Engineer: The target is a LON peptidase substrate-binding domain-containing protein from Aliagarivorans.

Target sequence: MQLPLFPLSMLLLPGGLSKLRIFEPRYQRLVSLATSSGQGFILTPATEDYELGVRCYINDFEQLEDGLLGIDICAEQRVNINNVYRDDDGLNFAECEIAPDWQWQQQTASEQLSRQLENLLAQHPCYADHPEARHLDSPGWCICRWLELLPFSNEARAHILSEDNPVVLEHLAEQLAAAITQA

Starting nanobody, numbered sequentially along the chain: QVQLQESGGGLVQAGGSLRLSCAASGRTFLIHYMGWFRQAPGKEREFVAAVEWVEGETYNADSVKGRFTISRDNAKNTVSLQMNSLKPEDTAVYYCAATTLNSFPSSKYAYWGQGTQVTVSS

Folding the sequences together gives this model.
Amino acid sequence: MQLPLFPLSMLLLPGGLSKLRIFEPRYQRLVSLATSSGQGFILTPATEDYELGVRCYINDFEQLEDGLLGIDICAEQRVNINNVYRDDDGLNFAECEIAPDWQWQQQTASEQLSRQLENLLAQHPCYADHPEARHLDSPGWCICRWLELLPFSNEARAHILSEDNPVVLEHLAEQLAAAITQA
Amino acid sequence: QVQLQESGGGLVQAGGSLRLSCAASGRTFLIHYMGWFRQAPGKEREFVAAVEWVEGETYNADSVKGRFTISRDNAKNTVSLQMNSLKPEDTAVYYCAATTLNSFPSSKYAYWGQGTQVTVSS
Repeated sequence: MQLPLFPLSMLLLPGGLSKLRIFEPRYQRLVSLATSSGQGFILTPATEDYELGVRCYINDFEQLEDGLLGIDICAEQRVNINNVYRDDDGLNFAECEIAPDWQWQQQTASEQLSRQLENLLAQHPCYADHPEARHLDSPGWCICRWLELLPFSNEARAHILSEDNPVVLEHLAEQLAAAITQA
Repeated sequence: QVQLQESGGGLVQAGGSLRLSCAASGRTFLIHYMGWFRQAPGKEREFVAAVEWVEGETYNADSVKGRFTISRDNAKNTVSLQMNSLKPEDTAVYYCAATTLNSFPSSKYAYWGQGTQVTVSS
């Protein structure tokens, strides 16, 4: 399938929410295309090579106080990016296919992770306003939310997104949770 | 908890320059974006510029493109706004903002400084 591509210096993983402020005409066009098709867009770390991304949907819009466009987005599936095409206005499009979901191993330390995550999410703007989007009983959901909390380099973000072994991500999330709660 | 402190505001003639600075303290390792908003009397607060903390990518409102430059110093946890070719319509209180989320700063979801006045006389 071919979808608009949004390279951005952020990490958003399946089940994640974000709010974006749209500045550039090409990304205003991305919002229009994603909305009218109902097919969403691909968010990917702003690296030199786009190998993986996440398919996102626009759940809401607002005109912000300064006249800029605000959008609420949700991430659903990881995608493999097979090719990238660029239009005259600089908007990229990705030929992509849905990647397999991570097969999370278990709910080991995920219950401990979920309690501390709940405390942080009570103050998280995207999740505080949307309690129905919080899946604290899902180990995979919690792991992804922990992986999103620290600002990584785009290279590290792409590495996380491309990791096929969910145990690696489970361990990384536990390490991040320990570091964040100790600080 | 992230705390923000602005400095560098003041009075300047049209065509002049100012440099604003903002220092962050507290749990600064959680900062994803820092930036500047401004509010003129009787107007809504508006976006001016932002920088992504790790990669250093910058974003500017159309009204200040080519005139204002945002920069960051990760070692000092500071962000600066170099304002050149100032116009009377740039007169406002300038607020530093930071977010600890994978979201762009907004009035609802960011940490804010107390503001610094910039006045541009004709």

Analyst: Every structure and every effect on binding here is computed from a model of the interface, not measured.

Engineer: Rank the nanobody edit p.Asn102Leu against the starting baseline. Which binds more strongly?

Analyst: The baseline is predicted to. Asn102, in CDR3, rests on target Met10 and hydrogen-bonds to the target's Leu11 backbone and, through its own backbone, to Ser18. Leucine loses these contacts, suggesting that the spot needs a polar side chain.

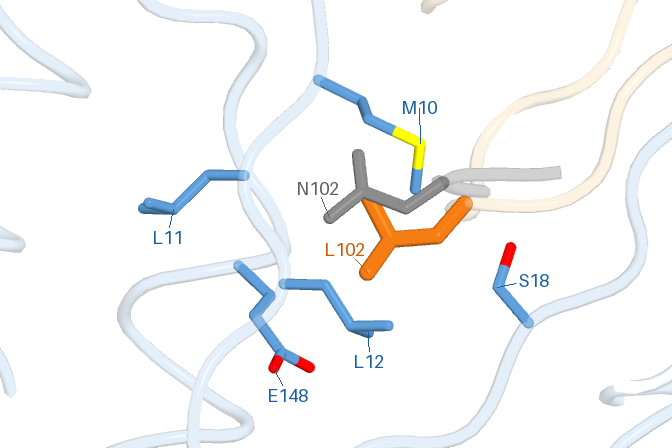
Nanobody p.Asn102Leu near target Met10, Leu11 and Ser18, with the old side chain gray, the new orange and target residues blue. Dashes in these pictures mark polar contacts in a single prediction; a bond that most other predictions lack is treated as absent in the text.

Engineer: Would p.Glu55Thr tighten or loosen the grip?

Analyst: Loosen it greatly, by prediction. Glu55, in CDR2, lies against target Ser153 and Asn154 and hydrogen-bonds to the latter's backbone. The variant has no reliable placement; threonine may lack the necessary reach or charge.

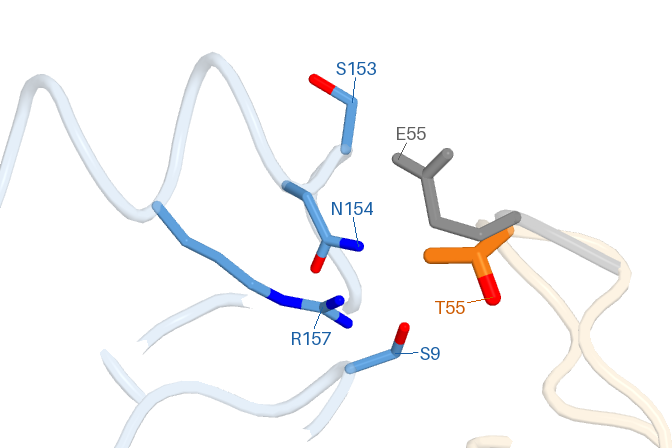
p.Glu55Thr laid onto the baseline's pose, near target Ser153 and Asn154.

Engineer: What would you expect from p.His32Asn/p.Leu101Ala/p.Tyr109Asp?

Analyst: Probably weaker binding. CDR1 position 32 loses its hydrogen bond to the target's Leu149 backbone and most contact with Pro151. In CDR3, Ala101 only grazes target His124, and Asp109 keeps target Pro125 but loses Lys19. No single edit can take the blame.

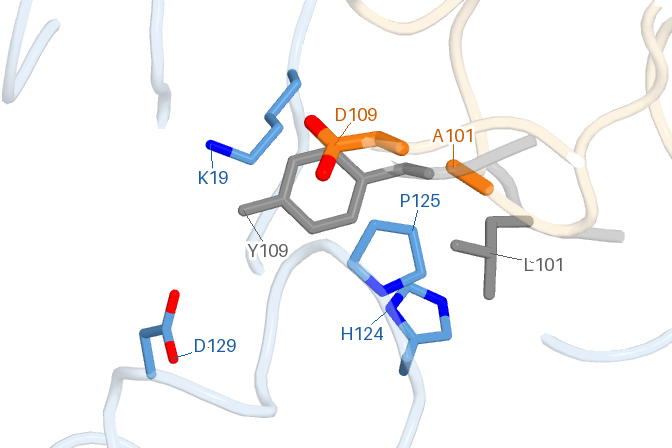
p.Leu101Ala and p.Tyr109Asp near target Lys19, His124 and Pro125.

Engineer: What's the verdict on p.Tyr33Arg?

Analyst: Very unfavourable, with much weaker predicted binding. Tyr33, in CDR1, hydrogen-bonds to the target's Ser9 backbone. With arginine, the complex cannot be modelled confidently. A long, positive side chain may fit poorly where the ring sat.

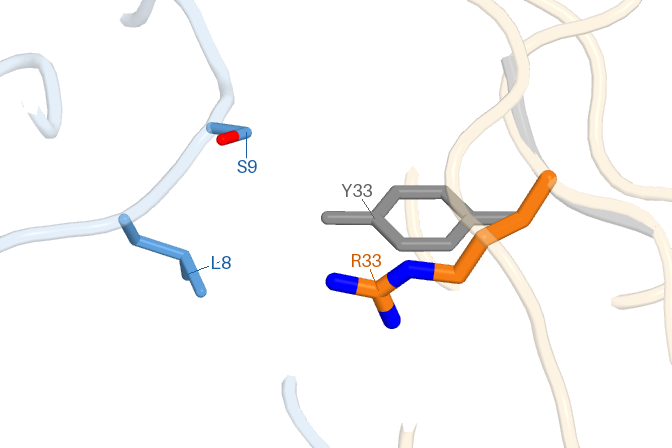
p.Tyr33Arg laid onto the baseline's pose, near target Leu8 and Ser9.

Engineer: Can p.Tyr109Phe out-bind the baseline?

Analyst: Yes, it is predicted to, and it becomes the baseline. Tyr109 lay against target Lys19 and Pro125, whereas Phe109 makes no consistent contact. Nanobody Pro105 now packs against target Arg21 and Phe23, and nanobody Ser106 against Lys19, while other contacts disappear. CDR3 may settle differently, but the contacts don't clearly explain the gain.

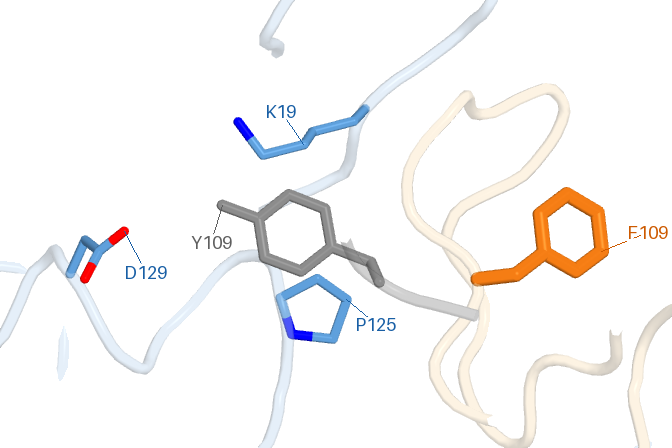
p.Tyr109Phe near target Lys19, Pro125 and Asp129.

Engineer: How does p.Ile31Val rank against that baseline?

Analyst: They look equivalent in the model, so Ile31 stays. Either side chain at this CDR1 position just brushes target Pro151, so a methyl group probably matters little. Nanobody Tyr33 loses its hydrogen bond, among other shifts, without apparent net cost.

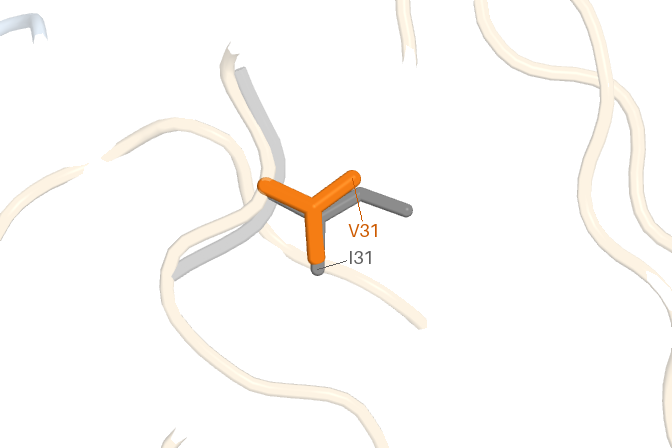
p.Ile31Val, with no target residue close enough to draw.

Engineer: Does p.Leu101Asn/p.Asn102Gly/p.Pro105Val tighten or loosen the hold?

Analyst: It is expected to loosen it. Asn101 keeps target His124 but loses Pro125. Gly102 gives up the hydrogen bonds to target Leu11 and Ser18, and Val105 trades packing on target Arg21 and Phe23 for a backbone bond to Arg21. Losing Asn102 fits the first round, though this combination cannot isolate it.

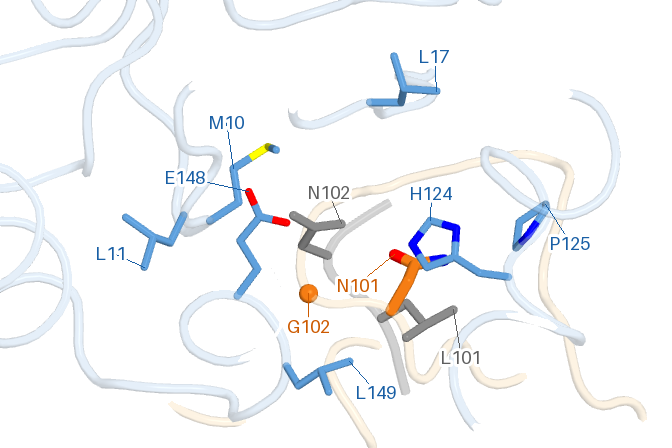
p.Leu101Asn and p.Asn102Gly near target Met10, Leu11, His124 and Pro125.

Engineer: What should p.Leu101Ala do on its own?

Analyst: Probably strengthen binding, and it is carried forward. Leucine touched target His124 and Pro125; alanine keeps only His124. Nanobody Ser103 regains a hydrogen bond to the target's Lys19 backbone, so a smaller side chain may let the loop seat better.

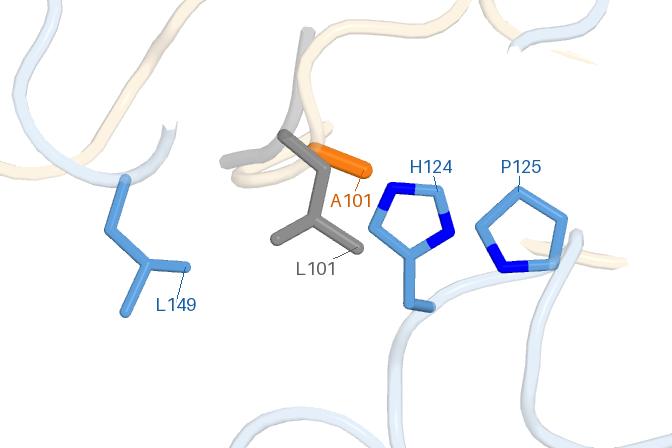
p.Leu101Ala near target His124, Pro125 and Leu149.

Engineer: And the verdict on p.Ser103Gly?

Analyst: Unfavourable, with a large predicted loss. Ser103, in CDR3, hydrogen-bonds to Ser18 and the Lys19 backbone on a target strand, and packs against Lys19. Glycine hardly engages that strand, and nanobody Ala101 and Asn102 lose their hold on target His124. Removing the side chain plausibly leaves a gap and a floppier loop.

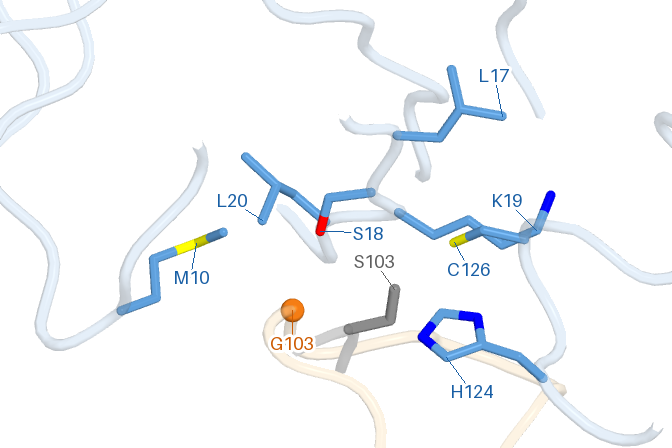
p.Ser103Gly near target Ser18, Lys19 and His124.

Engineer: Can p.Glu52Gln beat the baseline?

Analyst: No, it is predicted to fall far short. Glu52, in CDR2, packs against target Ser9 and forms a salt bridge with Arg157. Glutamine keeps the packing but loses the bridge. With the shape nearly unchanged, negative charge is probably what matters.

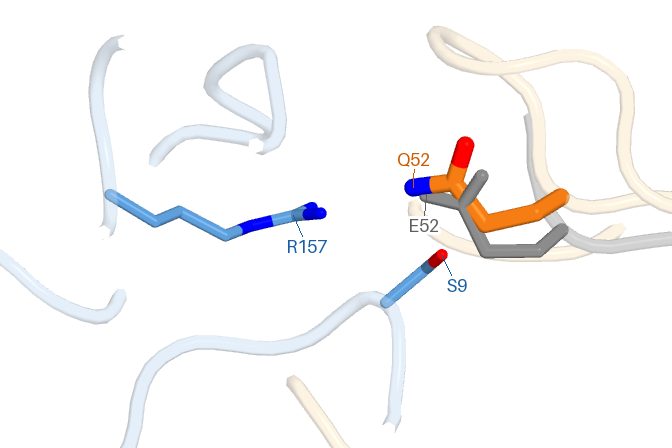
p.Glu52Gln near target Ser9 and Arg157.

Engineer: Which binds more strongly, p.Phe29Tyr/p.Glu55Gln/p.Ser103Phe or the baseline?

Analyst: The baseline, by a wide computed margin. There, Phe29 in CDR1 touches target Ala183, Glu55 holds target Asn154, and Ser103 bonds to the target strand. The variant finds no dependable position. Lost charge at 55 or crowding at 103 could contribute, but the effects are inseparable.

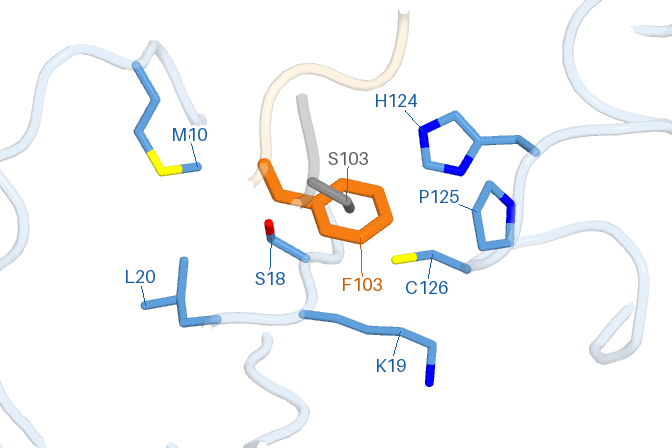
p.Ser103Phe near target Ser18, Lys19 and His124.

Engineer: Would p.His32Asn alone tighten or loosen the grip?

Analyst: Loosen it sharply, the model says. His32 hydrogen-bonds to the target's Leu149 backbone while resting on Pro151, and the shorter asparagine probably cannot do both. No trustworthy pose emerges here, although one did when this edit appeared in the third round's combination.

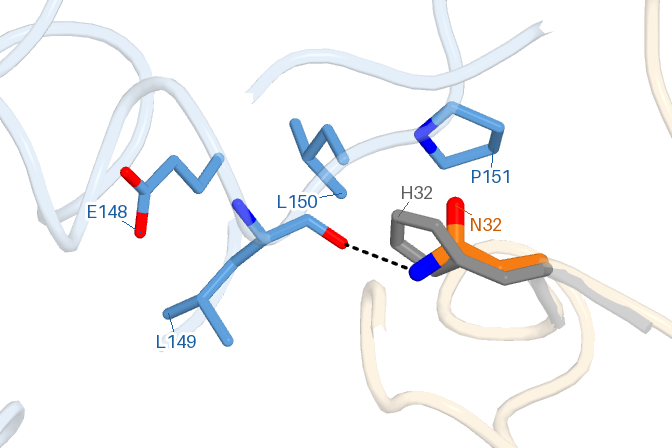
p.His32Asn near target Leu149 and Pro151.

Engineer: What do you expect of p.Thr100Glu?

Analyst: Probably weaker binding. Thr100, in CDR3, only skims target Leu149, and glutamate only skims His124. Nearby, nanobody Asn102 gains packing but loses hydrogen bonds to target Leu11 and His124. The cost may therefore come indirectly, from a disturbed loop.

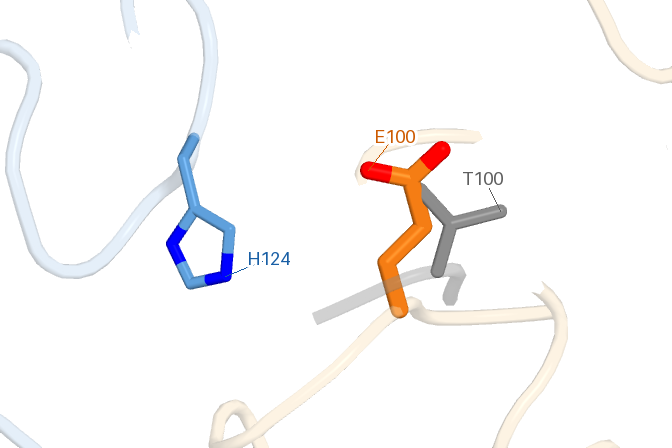
p.Thr100Glu near target His124.

Engineer: What's the call on p.Leu30His?

Analyst: Strongly unfavourable for predicted binding. Leu30, in CDR1, packs against Ile180 on a target helix. The histidine variant cannot be placed with confidence, perhaps because a polar ring suits that hydrophobic spot poorly.

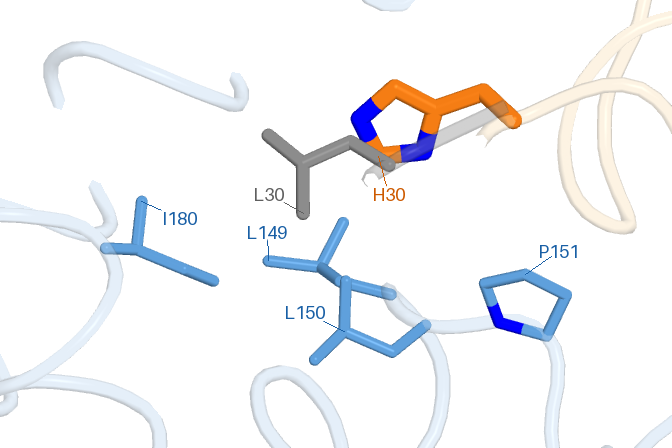
p.Leu30His near target Leu149, Pro151 and Ile180.

Engineer: Can p.Phe104Leu out-bind the baseline?

Analyst: No, it falls well short in the prediction. Both side chains at this CDR3 position pack against target Arg21 and Phe23, but the leucine variant loses the backbone-to-backbone hydrogen bond with target Lys19. Nanobody Asn102 also releases target His124. A flat ring may help align the loop with the strand.

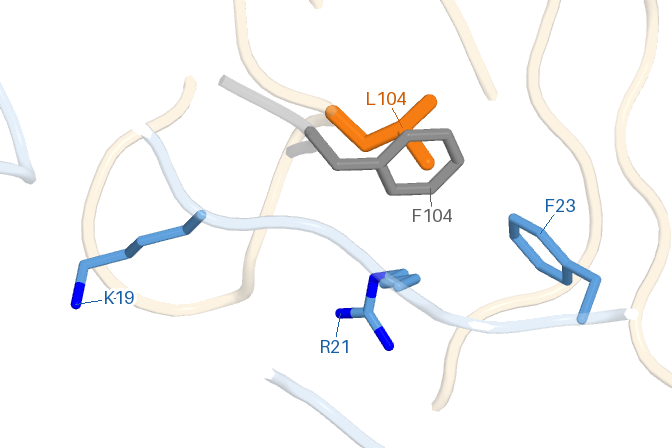
p.Phe104Leu near target Lys19, Arg21 and Phe23.

Engineer: Where does p.Phe29Leu rank against the baseline?

Analyst: About level in predicted binding, so Phe29 stays. Leucine leaves target Ala183 and lightly touches Leu150 and Pro151. Nanobody Arg27 loses its bond to the target's Ile180 backbone, while nanobody His32 gains one to the target's Glu148 backbone. These changes may cancel out.

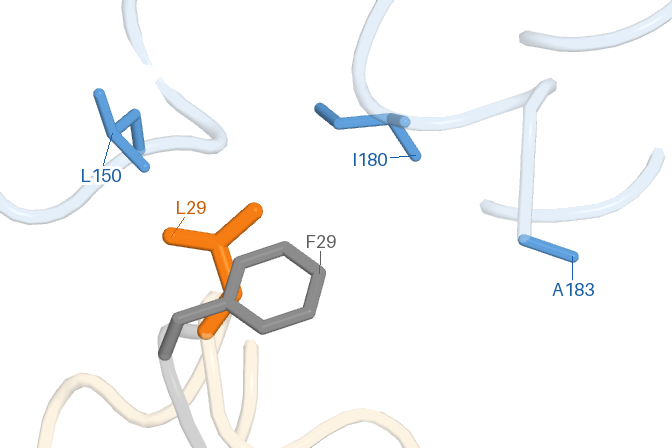
p.Phe29Leu near target Leu150, Ile180 and Ala183.

Engineer: Would p.Ser103Thr/p.Phe104His/p.Phe109Asp tighten or loosen the grip?

Analyst: Tighten it, by prediction, and all three enter the baseline. Thr103 trades serine's hydrogen bonds for packing against target Ser18, Lys19 and Pro125. His104 loses target Phe23 but keeps the Lys19 backbone bond, packs against Leu20 and Arg21, and adds a hydrogen bond to Arg21's backbone. Asp109 loses Phe109's contact with target Pro125. A ring that also hydrogen-bonds plausibly suits this strand, but the credit belongs to the combination.

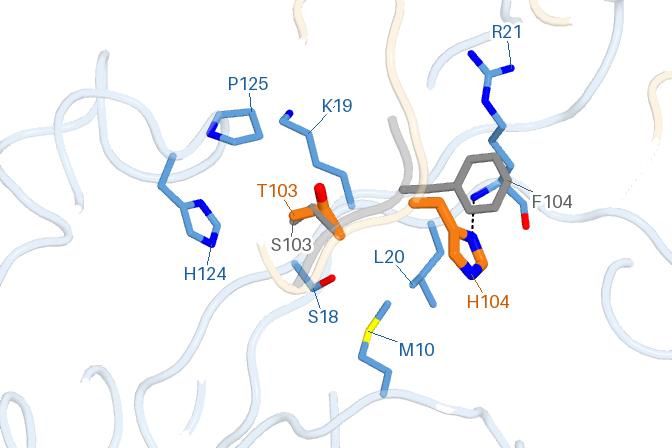
p.Ser103Thr and p.Phe104His near target Ser18, Lys19, Leu20 and Arg21.

Engineer: What would p.Ile31Leu/p.Glu55Phe/p.Pro105Tyr do to binding?

Analyst: Probably weaken it greatly, with no credible pose. In the baseline, Ile31 grazes target Pro151, Glu55 engages target Ser9, Ser153 and Asn154, and Pro105's backbone bonds to target Arg21. Phenylalanine cannot supply glutamate's hydrogen bond, and tyrosine removes proline's rigidity, but neither effect is isolated.

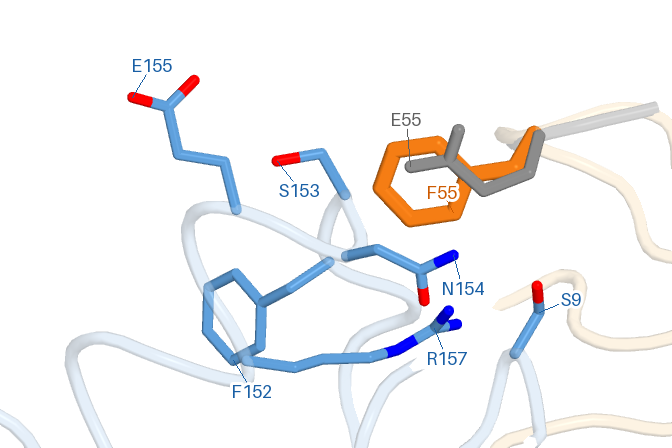
p.Glu55Phe laid onto the baseline's pose, near target Ser9, Ser153 and Asn154.

Engineer: Which design comes out best overall?

Analyst: The one carrying p.Leu101Ala/p.Ser103Thr/p.Phe104His/p.Tyr109Asp, with every change in CDR3. It has a confidently modelled interface and is predicted to bind far better than the start.

Its sequence: QVQLQESGGGLVQAGGSLRLSCAASGRTFLIHYMGWFRQAPGKEREFVAAVEWVEGETYNADSVKGRFTISRDNAKNTVSLQMNSLKPEDTAVYYCAATTANTHPSSKDAYWGQGTQVTVSS

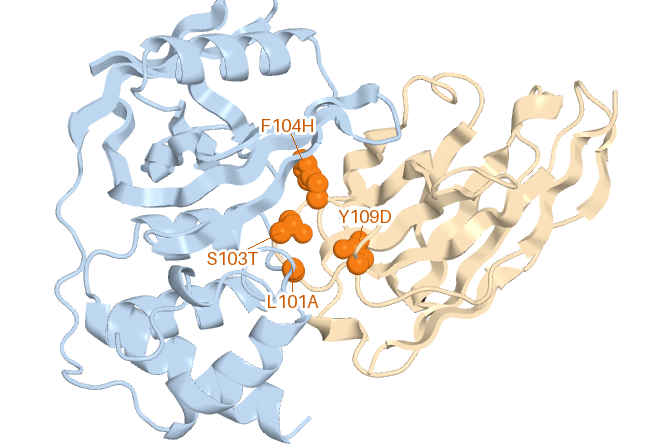
The final complex, with the target pale blue, the nanobody pale orange and side chains that differ from the start as orange spheres.

Engineer: What does this target want from a binder?

Analyst: The predictions favor a CDR3 fitted against the target strand from Ser18 to Arg21. That means a small alanine at 101, asparagine at 102 for hydrogen bonds, serine or threonine at 103, and a flat ring at 104, histidine in the best combination. Position 109 needs no steady target contact.

In CDR2, they favor Glu52 opposite target Arg157 and Glu55 reaching the target's Asn154 backbone. In CDR1, they favor His32 against target Leu149 and Pro151, a hydrophobic leucine at 30 and tyrosine at 33, although those last two show no clear contact in the final model. Nanobody Phe47 and Tyr59 also cover target Phe23, but neither was varied.

Positions 29 and 31 tolerate the conservative swaps tried singly. The predictions argue against neutralizing Glu52, replacing Glu55 or Asn102, shortening His32, or introducing histidine at 30, arginine at 33, glutamate at 100, glycine at 103 or leucine at 104.